Designing a minibinder for a Pithovirus sulfhydryl oxidase

Target sulfhydryl oxidase, possibly a single domain: MCDPISTDPKKFGCGVWFSIHMLARNCKKDSDEDNFISFMNMISQTIPCKRCREHCVRFMETHKMENFKGLIDNFGNRIGLFKWSVSIHNSVNLRLGKPLVNMSDAYMIYDADIMCQDKCGTD

Starting binder, 86 residues: MKTLREILRRILEFLESNPGDTYEDLAADEFVDLAREYLDEYDSADPDDPDFDPSDSEVFIALLEFMAGDVSKSELIAVLRKALAQ

This is the structural model for those sequences.
Amino acid sequence: MCDPISTDPKKFGCGVWFSIHMLARNCKKDSDEDNFISFMNMISQTIPCKRCREHCVRFMETHKMENFKGLIDNFGNRIGLFKWSVSIHNSVNLRLGKPLVNMSDAYMIYDADIMCQDKCGTD
Amino acid sequence: MKTLREILRRILEFLESNPGDTYEDLAADEFVDLAREYLDEYDSADPDDPDFDPSDSEVFIALLEFMAGDVSKSELIAVLRKALAQ
């Protein structure tokens, strides 16, 4: 998981990871999944730190996103690409010695409906 | 025969020799070192190499999921045994 606000120049990639996880988490239909794959292919060269980027490109070569499309959990959620996005990030974190992120926790964080203007807990 | 398979066998042996059903219960820097060694060796393999086994991709992800608390030790062992059966 990335801190969305940081003054540390070495953490410029937090915005990129946030975008990756938000897009993957909120796939509701096939076209959303296709859009995520297109987005990921376009930005793969901008993933932060050179070594992290090289490992991410390798992960993408050996773990094809297309194989994670249409995977639905017991609640009807399209979880395949989100699982993929957490896995690629955790592969980076493991090599950096950073804590790995639990998918269940991350799933709760990147839910766009929780972040929307519906005021859960207001009424 | 393969270096990846040798690392896998060491990981399986470690898991079977140590009590605990979750990564948190293992509390073992040795497991982290083995997992990191596997990922590094996996990244060095040529993805077009005919000896590169697709089940190694499943192992890669399962190791991360176990360490993140998303899969149990028994689930991880099942993935490792499947990969080693090839």
């Amino acid at each position: 998981m990335c801190d969305p606000i940081s003054t540390d120049p070495k953490k410029f990639g937090c915005g990129v990871w946030f975008s990756i996880h938000m897009l993957a988490r909120n796939c509701k239909k096939d076209s959303d999944e296709d859009n995520f794959i297109s987005f990921m292919n376009m930005i793969s060269q901008t993933i932060p730190c050179k070594r992290c980027r090289e490992h991410c490109v390798r992960f993408m070569e050996t773990h094809k996103m297309e194989n994670f499309k249409g995977l639905i959990d017991n609640f009807g959620n399209r979880i395949g690409l989100f699982k993929w996005s957490v896995s690629i990030h955790n592969s980076v974190n493991l090599r950096l010695g950073k804590p790995l992120v639990n998918m269940s926790d991350a799933y709760m964080i990147y839910d766009a409906d929780i972040m929307c203007q519906d005021k859960c807990g207001t009424d | 025969m393969k270096t990846l398979r040798e690392i896998l066998r060491r990981i399986l042996e470690f898991l079977e020799s140590n009590p605990g059903d979750t990564y948190e219960d293992l509390a073992a820097d040795e497991f982290v070192d083995l997992a990191r060694e596997y990922l590094d060796e996996y990244d060095s393999a040529d993805p077009d190499d005919p000896d590169f086994d697709p089940s190694d991709s499943e192992v890669f992800i399962a190791l991360l999921e176990f360490m993140a608390g998303d899969v149990s030790k028994s689930e991880l062992i099942a993935v490792l045994r499947k990969a080693l059966a090839q």

The site is mostly helical. Target Phe59, His63, Ser91 and Leu94 meet nonpolar side chains from the binder's third helix, while target Arg58, Lys83 and Arg95 offer hydrogen bonds and salt bridges. The binder's second helix and loops complete the interface.

All structures and outcomes here are computed, and none is measured. Mutations are always in the binder, and each trial is compared with the parent, the best design so far.

1. What does Ala45Gln + Ser57His do? The backbone of loop residue Ala45 hydrogen-bonds to target Arg58, and that of Ser57, in helix 3, to target His63. Prediction: The variant ranks worse, and the parent stays. Both bonds disappear, and the new residues only graze the target, suggesting that at least one larger side chain disturbs the close backbone approach.

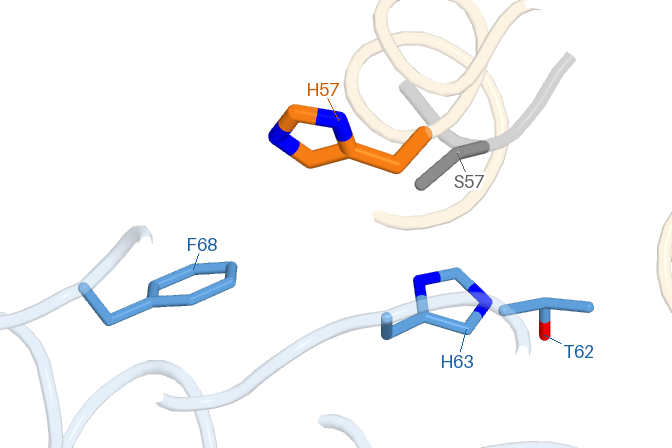
Ser57His near target Thr62, His63 and Phe68, with the old side chain gray, the new one orange and target residues blue. The close-ups each come from a single predicted structure, whose polar contacts are dashed; the discussion ignores those that don't recur across predictions.

2. How does Pro47Ile + Ala68Trp fare? Loop residue Pro47 brushes target Arg58 and Glu61, while the backbone of Ala68, in helix 3, bonds to target Asn102. Prediction: It comes out behind. Both replacements touch more of the target, but binder Leu64 loses target Leu94, and binder Gly69 and Asp70 lose bonds to target Asn102. The added bulk may displace useful neighbors.

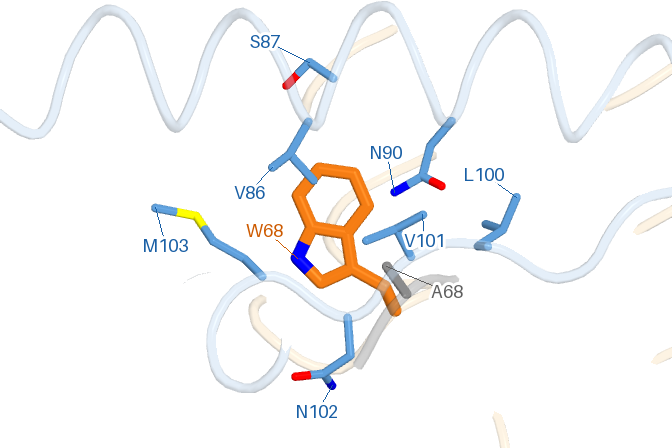
Ala68Trp among target Val86, Ser87, Asn90, Asn102 and Met103.

3. What follows from Asp43Met + Ile61Val? Asp43, in helix 2, bonds to target His55 and pairs with target Arg95; Ile61, in helix 3, contacts target Phe59, His63, Phe68 and Ser87. Prediction: The pair is predicted to diminish binding. Methionine lies against target His55, Arg58 and Phe59 but cannot form a salt bridge, and the shorter valine hardly reaches the surface. Either loss could be responsible.

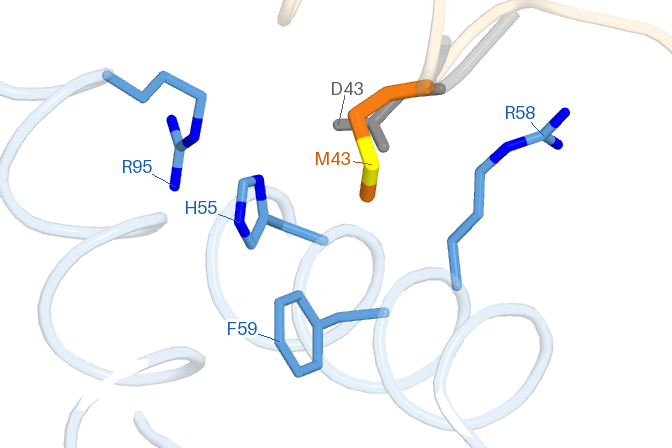
Asp43Met beside target His55, Arg58, Phe59 and Arg95.

4. Where does Ala35Arg + Ile61Leu rank? Ala35, in helix 2, skims target Leu94, and Ile61 occupies the patch around target Phe59 and His63. Prediction: It ranks better and becomes the parent. Arg35 rests on target Leu94, plausibly through its long nonpolar stem. Leu61 keeps only target His63, while binder Phe60 gains target Arg95. The interface may settle more comfortably, though neither mutation can be credited alone.

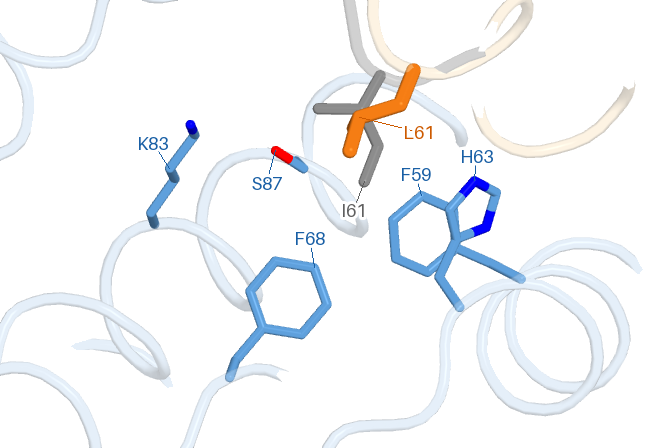
Ile61Leu with target Phe59, His63, Phe68 and Ser87.

5. What happens with Phe52Tyr + Leu61Phe? Loop residue Phe52 touches target Thr62, and Leu61 touches target His63. Prediction: The variant scores far below the parent. Tyr52 keeps its contact and Phe61 adds target Phe59, Phe68 and Ser87, but binder Ser57 loses contacts with target Thr62 and His63. The ring at 61 may pry that part of the helix away.

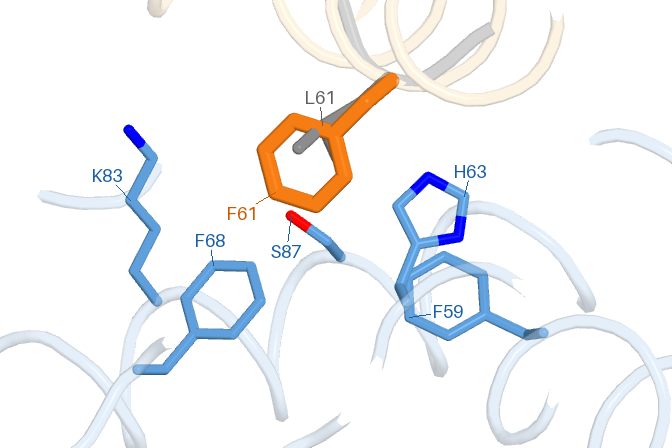
Leu61Phe with target Phe59, His63, Phe68 and Ser87.

6. How does the loop pair Ala45Leu + Pro47Val compare? Ala45 bonds through its backbone to target Arg58, and Pro47 now lies against target Arg58 and Thr62. Prediction: It comes out ahead and is carried forward as the parent. Leu45 and Val47 make the same contacts as their predecessors, so the contacts do not explain the gain.

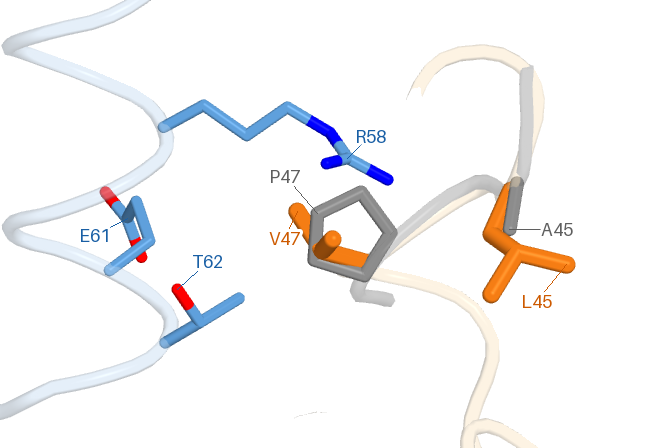
Ala45Leu + Pro47Val near target Arg58, Glu61 and Thr62.

7. What is the effect of Tyr42Phe + Leu64Ile? Tyr42, in helix 2, leans on target Arg58 and bonds to it through the backbone; Leu64, in helix 3, spans target Ser87, Asn90, Ser91 and Leu94. Prediction: This is a poorer predicted binder. Phe42 keeps the bond but shifts its packing to target Thr62, and Ile64 retains only target Ser91 and Leu94. The missing hydroxyl or the altered branching may loosen the fit.

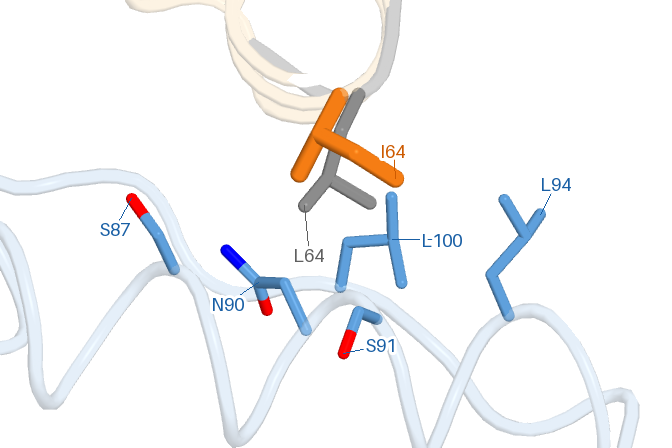
Leu64Ile facing target Ser87, Asn90, Ser91 and Leu94.

8. What about Asp43Glu + Val47Phe? In this parent, Asp43 forms salt bridges with target Arg58 and Arg95, and Val47 touches target Arg58 and Thr62. Prediction: The design ranks far worse. Phe47 keeps the same partners, but Glu43 bridges only to target Arg95, holding target Arg58 by a backbone bond instead. Binder Tyr42 and Leu45 also lose contacts with that arginine, so geometry seems to matter here as well as charge.

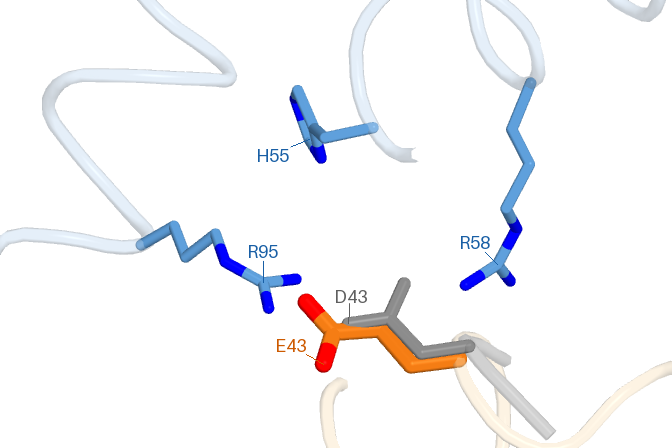
Asp43Glu beside target His55, Arg58 and Arg95.

9. How does Arg5Lys + Tyr42His score? Arg5, in helix 1, has no lasting target contact, while Tyr42 rests against target Arg58. Prediction: It falls far below the parent. Lys5 stays off the interface. His42 keeps the backbone bond but not the packing, and binder Asp43 loses its salt bridge to target Arg58. Tyrosine may help position that arginine.

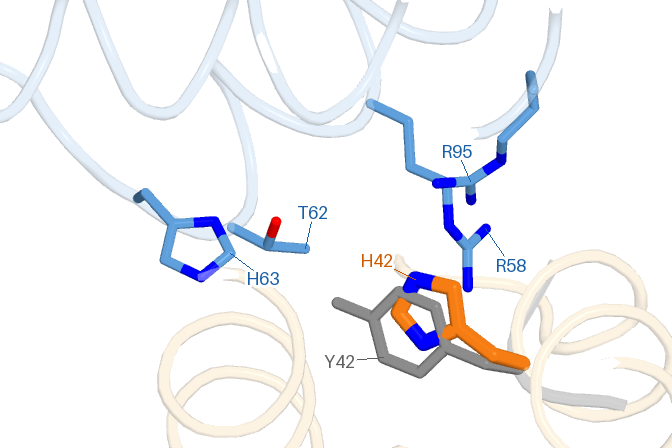
Tyr42His near target Arg58, Thr62, His63 and Arg95.

10. What does Tyr42Leu + Val59Ala bring? Tyr42 engages target Arg58, whereas Val59, in helix 3, has no consistent partner on the target. Prediction: The pair is predicted to diminish binding greatly. Leu42 only brushes target Arg58 and Arg95, and binder Asp43 again loses its bridge to the former. This fits a supporting role for tyrosine, although Ala59, still off the interface, could affect the binder's own packing.

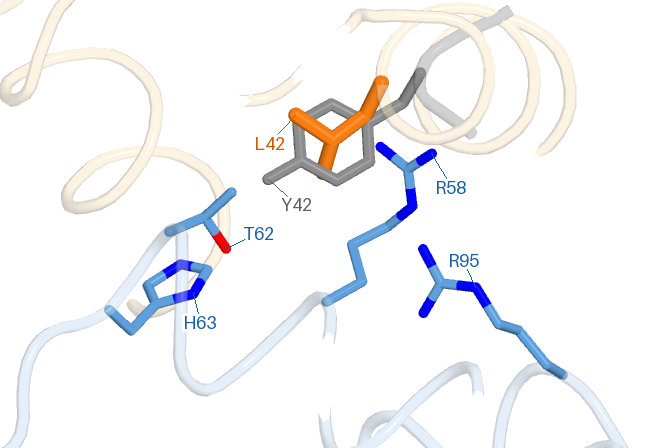
Tyr42Leu near target Arg58, Thr62, His63 and Arg95.

11. Where does Leu45Tyr + Leu64Ile land? The Leu45 backbone bonds to target Arg58, and Leu64 lies along the target helix from Ser87 to Leu94. Prediction: It comes out behind the parent. Tyr45 preserves the bond, but Ile64 touches only target Ser91. As in trial 7, isoleucine covers less of the helix, perhaps because it branches closer to the backbone.

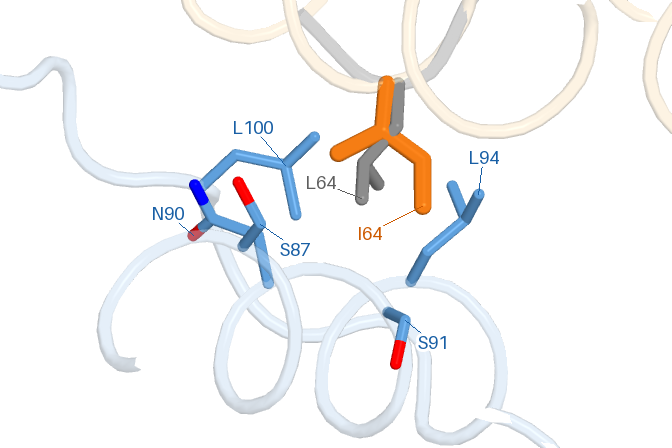
Leu64Ile with target Ser87, Asn90, Ser91, Leu94 and Leu100.

12. How does Leu45Trp + Met67Gln perform? Leu45 has its backbone bond to target Arg58, and Met67, in helix 3, sits against target Leu94. Prediction: The result is a much poorer predicted binder. Trp45 keeps the bond, but Gln67 moves to target Leu100, and binder Arg35 also leaves target Leu94. Uncovering that nonpolar side chain is a plausible cost.

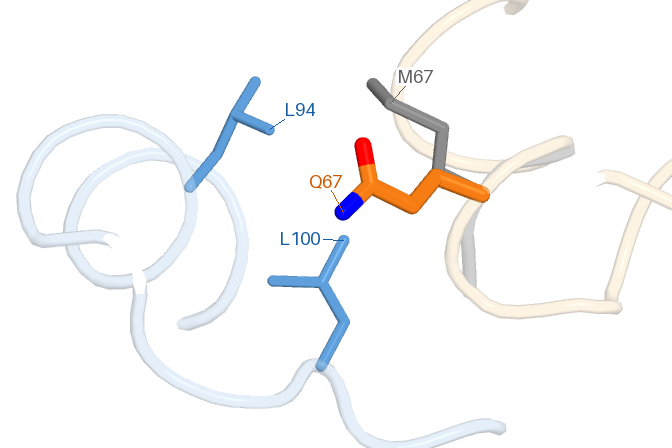
Met67Gln near target Leu94 and Leu100.

13. What comes of Leu64Lys + Ala68Phe? Leu64 covers the target surface around Ser91, and Ala68 now touches target Leu100. Prediction: The variant ranks far worse. It cannot be placed reliably on the target, so its contacts are unknown. A charge at a packed position or a large ring in place of a methyl group could each be disruptive.

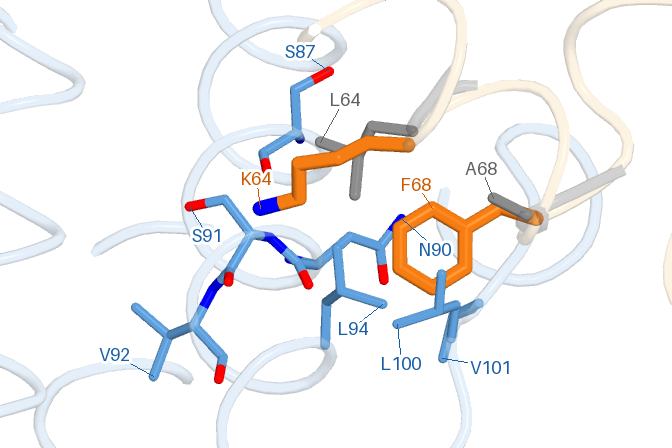
Leu64Lys + Ala68Phe laid onto the parent's pose, near target Asn90, Ser91, Leu94 and Leu100.

14. What changes with Arg35Tyr + Asp70Phe? Arg35 touches target Leu94; loop residue Asp70 contacts target Asn102 and bonds to the backbone of target Met103. Prediction: The design comes out far behind. Tyr35 keeps its partner, while Phe70 trades the hydrogen bond for packing against target Phe82, Lys83, Val86 and Met103. Binder Phe52, Ser57 and Phe60 all lose contacts, hinting that the whole binder shifts.

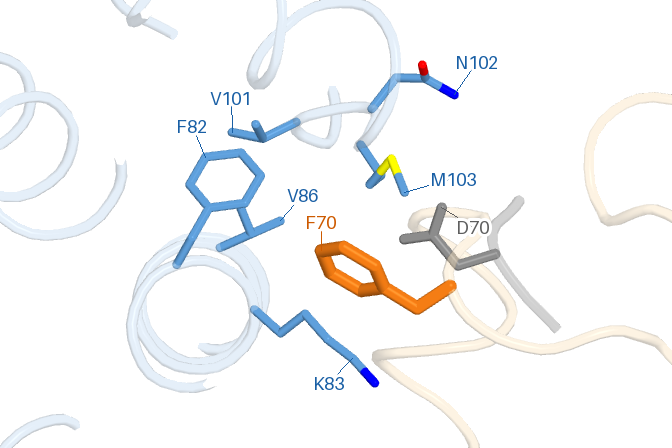
Asp70Phe among target Phe82, Lys83, Val86, Asn102 and Met103.

15. How does Phe60Trp + Leu64Tyr rank? Phe60 meets target Phe59, Ser91 and Arg95, and Leu64, a helical turn away, also contacts target Ser91 and its neighbors. Prediction: It ranks far worse, and no dependable arrangement of the complex emerges. There are no contacts to interpret, but enlarging both central residues may overcrowd the interface.

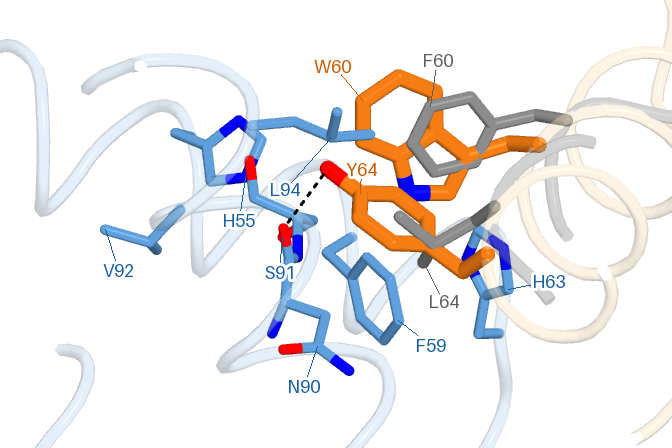
Phe60Trp + Leu64Tyr with target Phe59, His63, Asn90, Ser91 and Leu94.

16. What results from Leu61Val + Ala68Ile? Leu61 touches target His63, and Ala68 touches target Leu100. Prediction: Binding is predicted to diminish sharply. Val61 adds target Phe59 and Ile68 adds target Asn102, yet binder Arg35 and Leu64 lose packing, and binder Asp43 loses its bridge to target Arg58. The local gains apparently come at the expense of the wider fit.

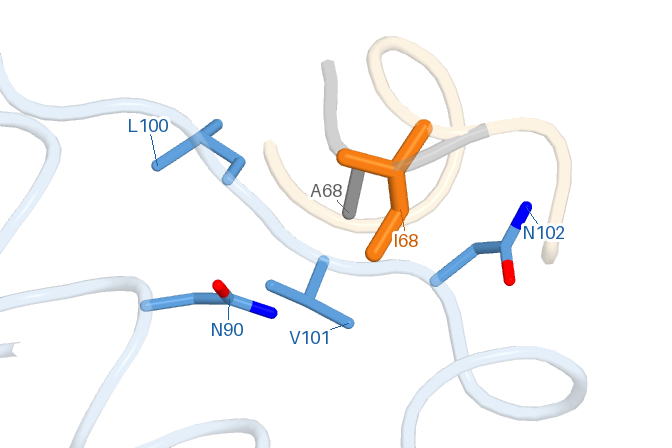
Ala68Ile near target Asn90, Leu100, Val101 and Asn102.

17. How does Asp48Glu + Leu61Tyr fare? Loop residue Asp48 lies near the similarly charged target Glu61, and binder Leu61 rests on target His63. Prediction: It scores far below the parent. Glu48 leaves the like charges close together. Tyr61 adds target Phe59 and a hydrogen bond to target Ser87, but binder Ser57 loses its bond to the backbone of target Thr62. As in trial 5, a ring here may unseat that serine.

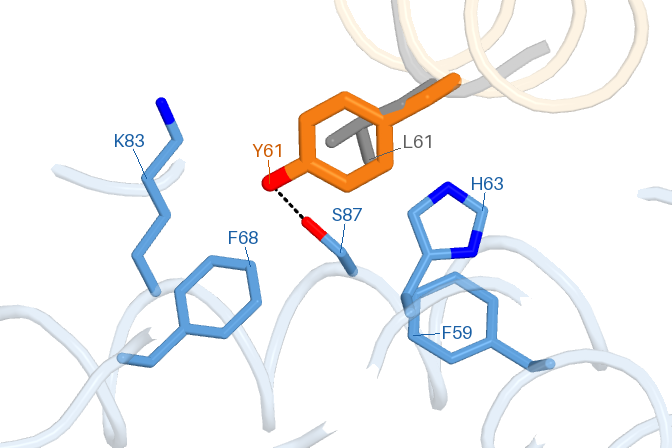
Leu61Tyr with target Phe59, His63, Phe68 and Ser87.

The best design comes from trial 6 and carries Ala35Arg + Ala45Leu + Pro47Val + Ile61Leu. It ranks far better than the start, and its interface is predicted with confidence.

Final binder: MKTLREILRRILEFLESNPGDTYEDLAADEFVDLRREYLDEYDSLDVDDPDFDPSDSEVFLALLEFMAGDVSKSELIAVLRKALAQ

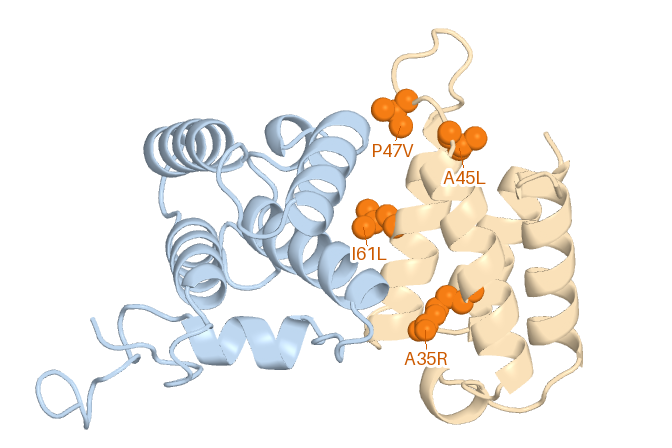
The final complex, with the target pale blue, the binder pale orange and side chains that differ from the start as orange spheres.

What does this target want from a binder? Because mutations come in pairs, preferences at single positions are inferences. In helix 3, the predictions favor a nonpolar face of closely matched size: binder Phe60 against target Phe59, Leu61 against target His63, Leu64 and Met67 over target Leu94, and a small Ala68 beside target Leu100. From helix 2, binder Arg35 and Leu39 help cover target Leu94.

Around target Arg58, they favor binder Tyr42, a short acidic Asp43 that also reaches target Arg95, and aliphatic Leu45 and Val47 in the loop. The favored design also keeps polar links from binder Ser57 to target Thr62 and His63, from Asp70 to the backbone of target Met103, and from Glu65, which is never varied, to target Lys83.

The predictions argue against aromatic rings at binder position 61, bulk at 68, replacing Tyr42, Asp43 or Leu64, and uncovering target Leu94. Extra contacts from a larger side chain often come with losses elsewhere, so the predictions favor residues that fit while leaving their neighbors in place.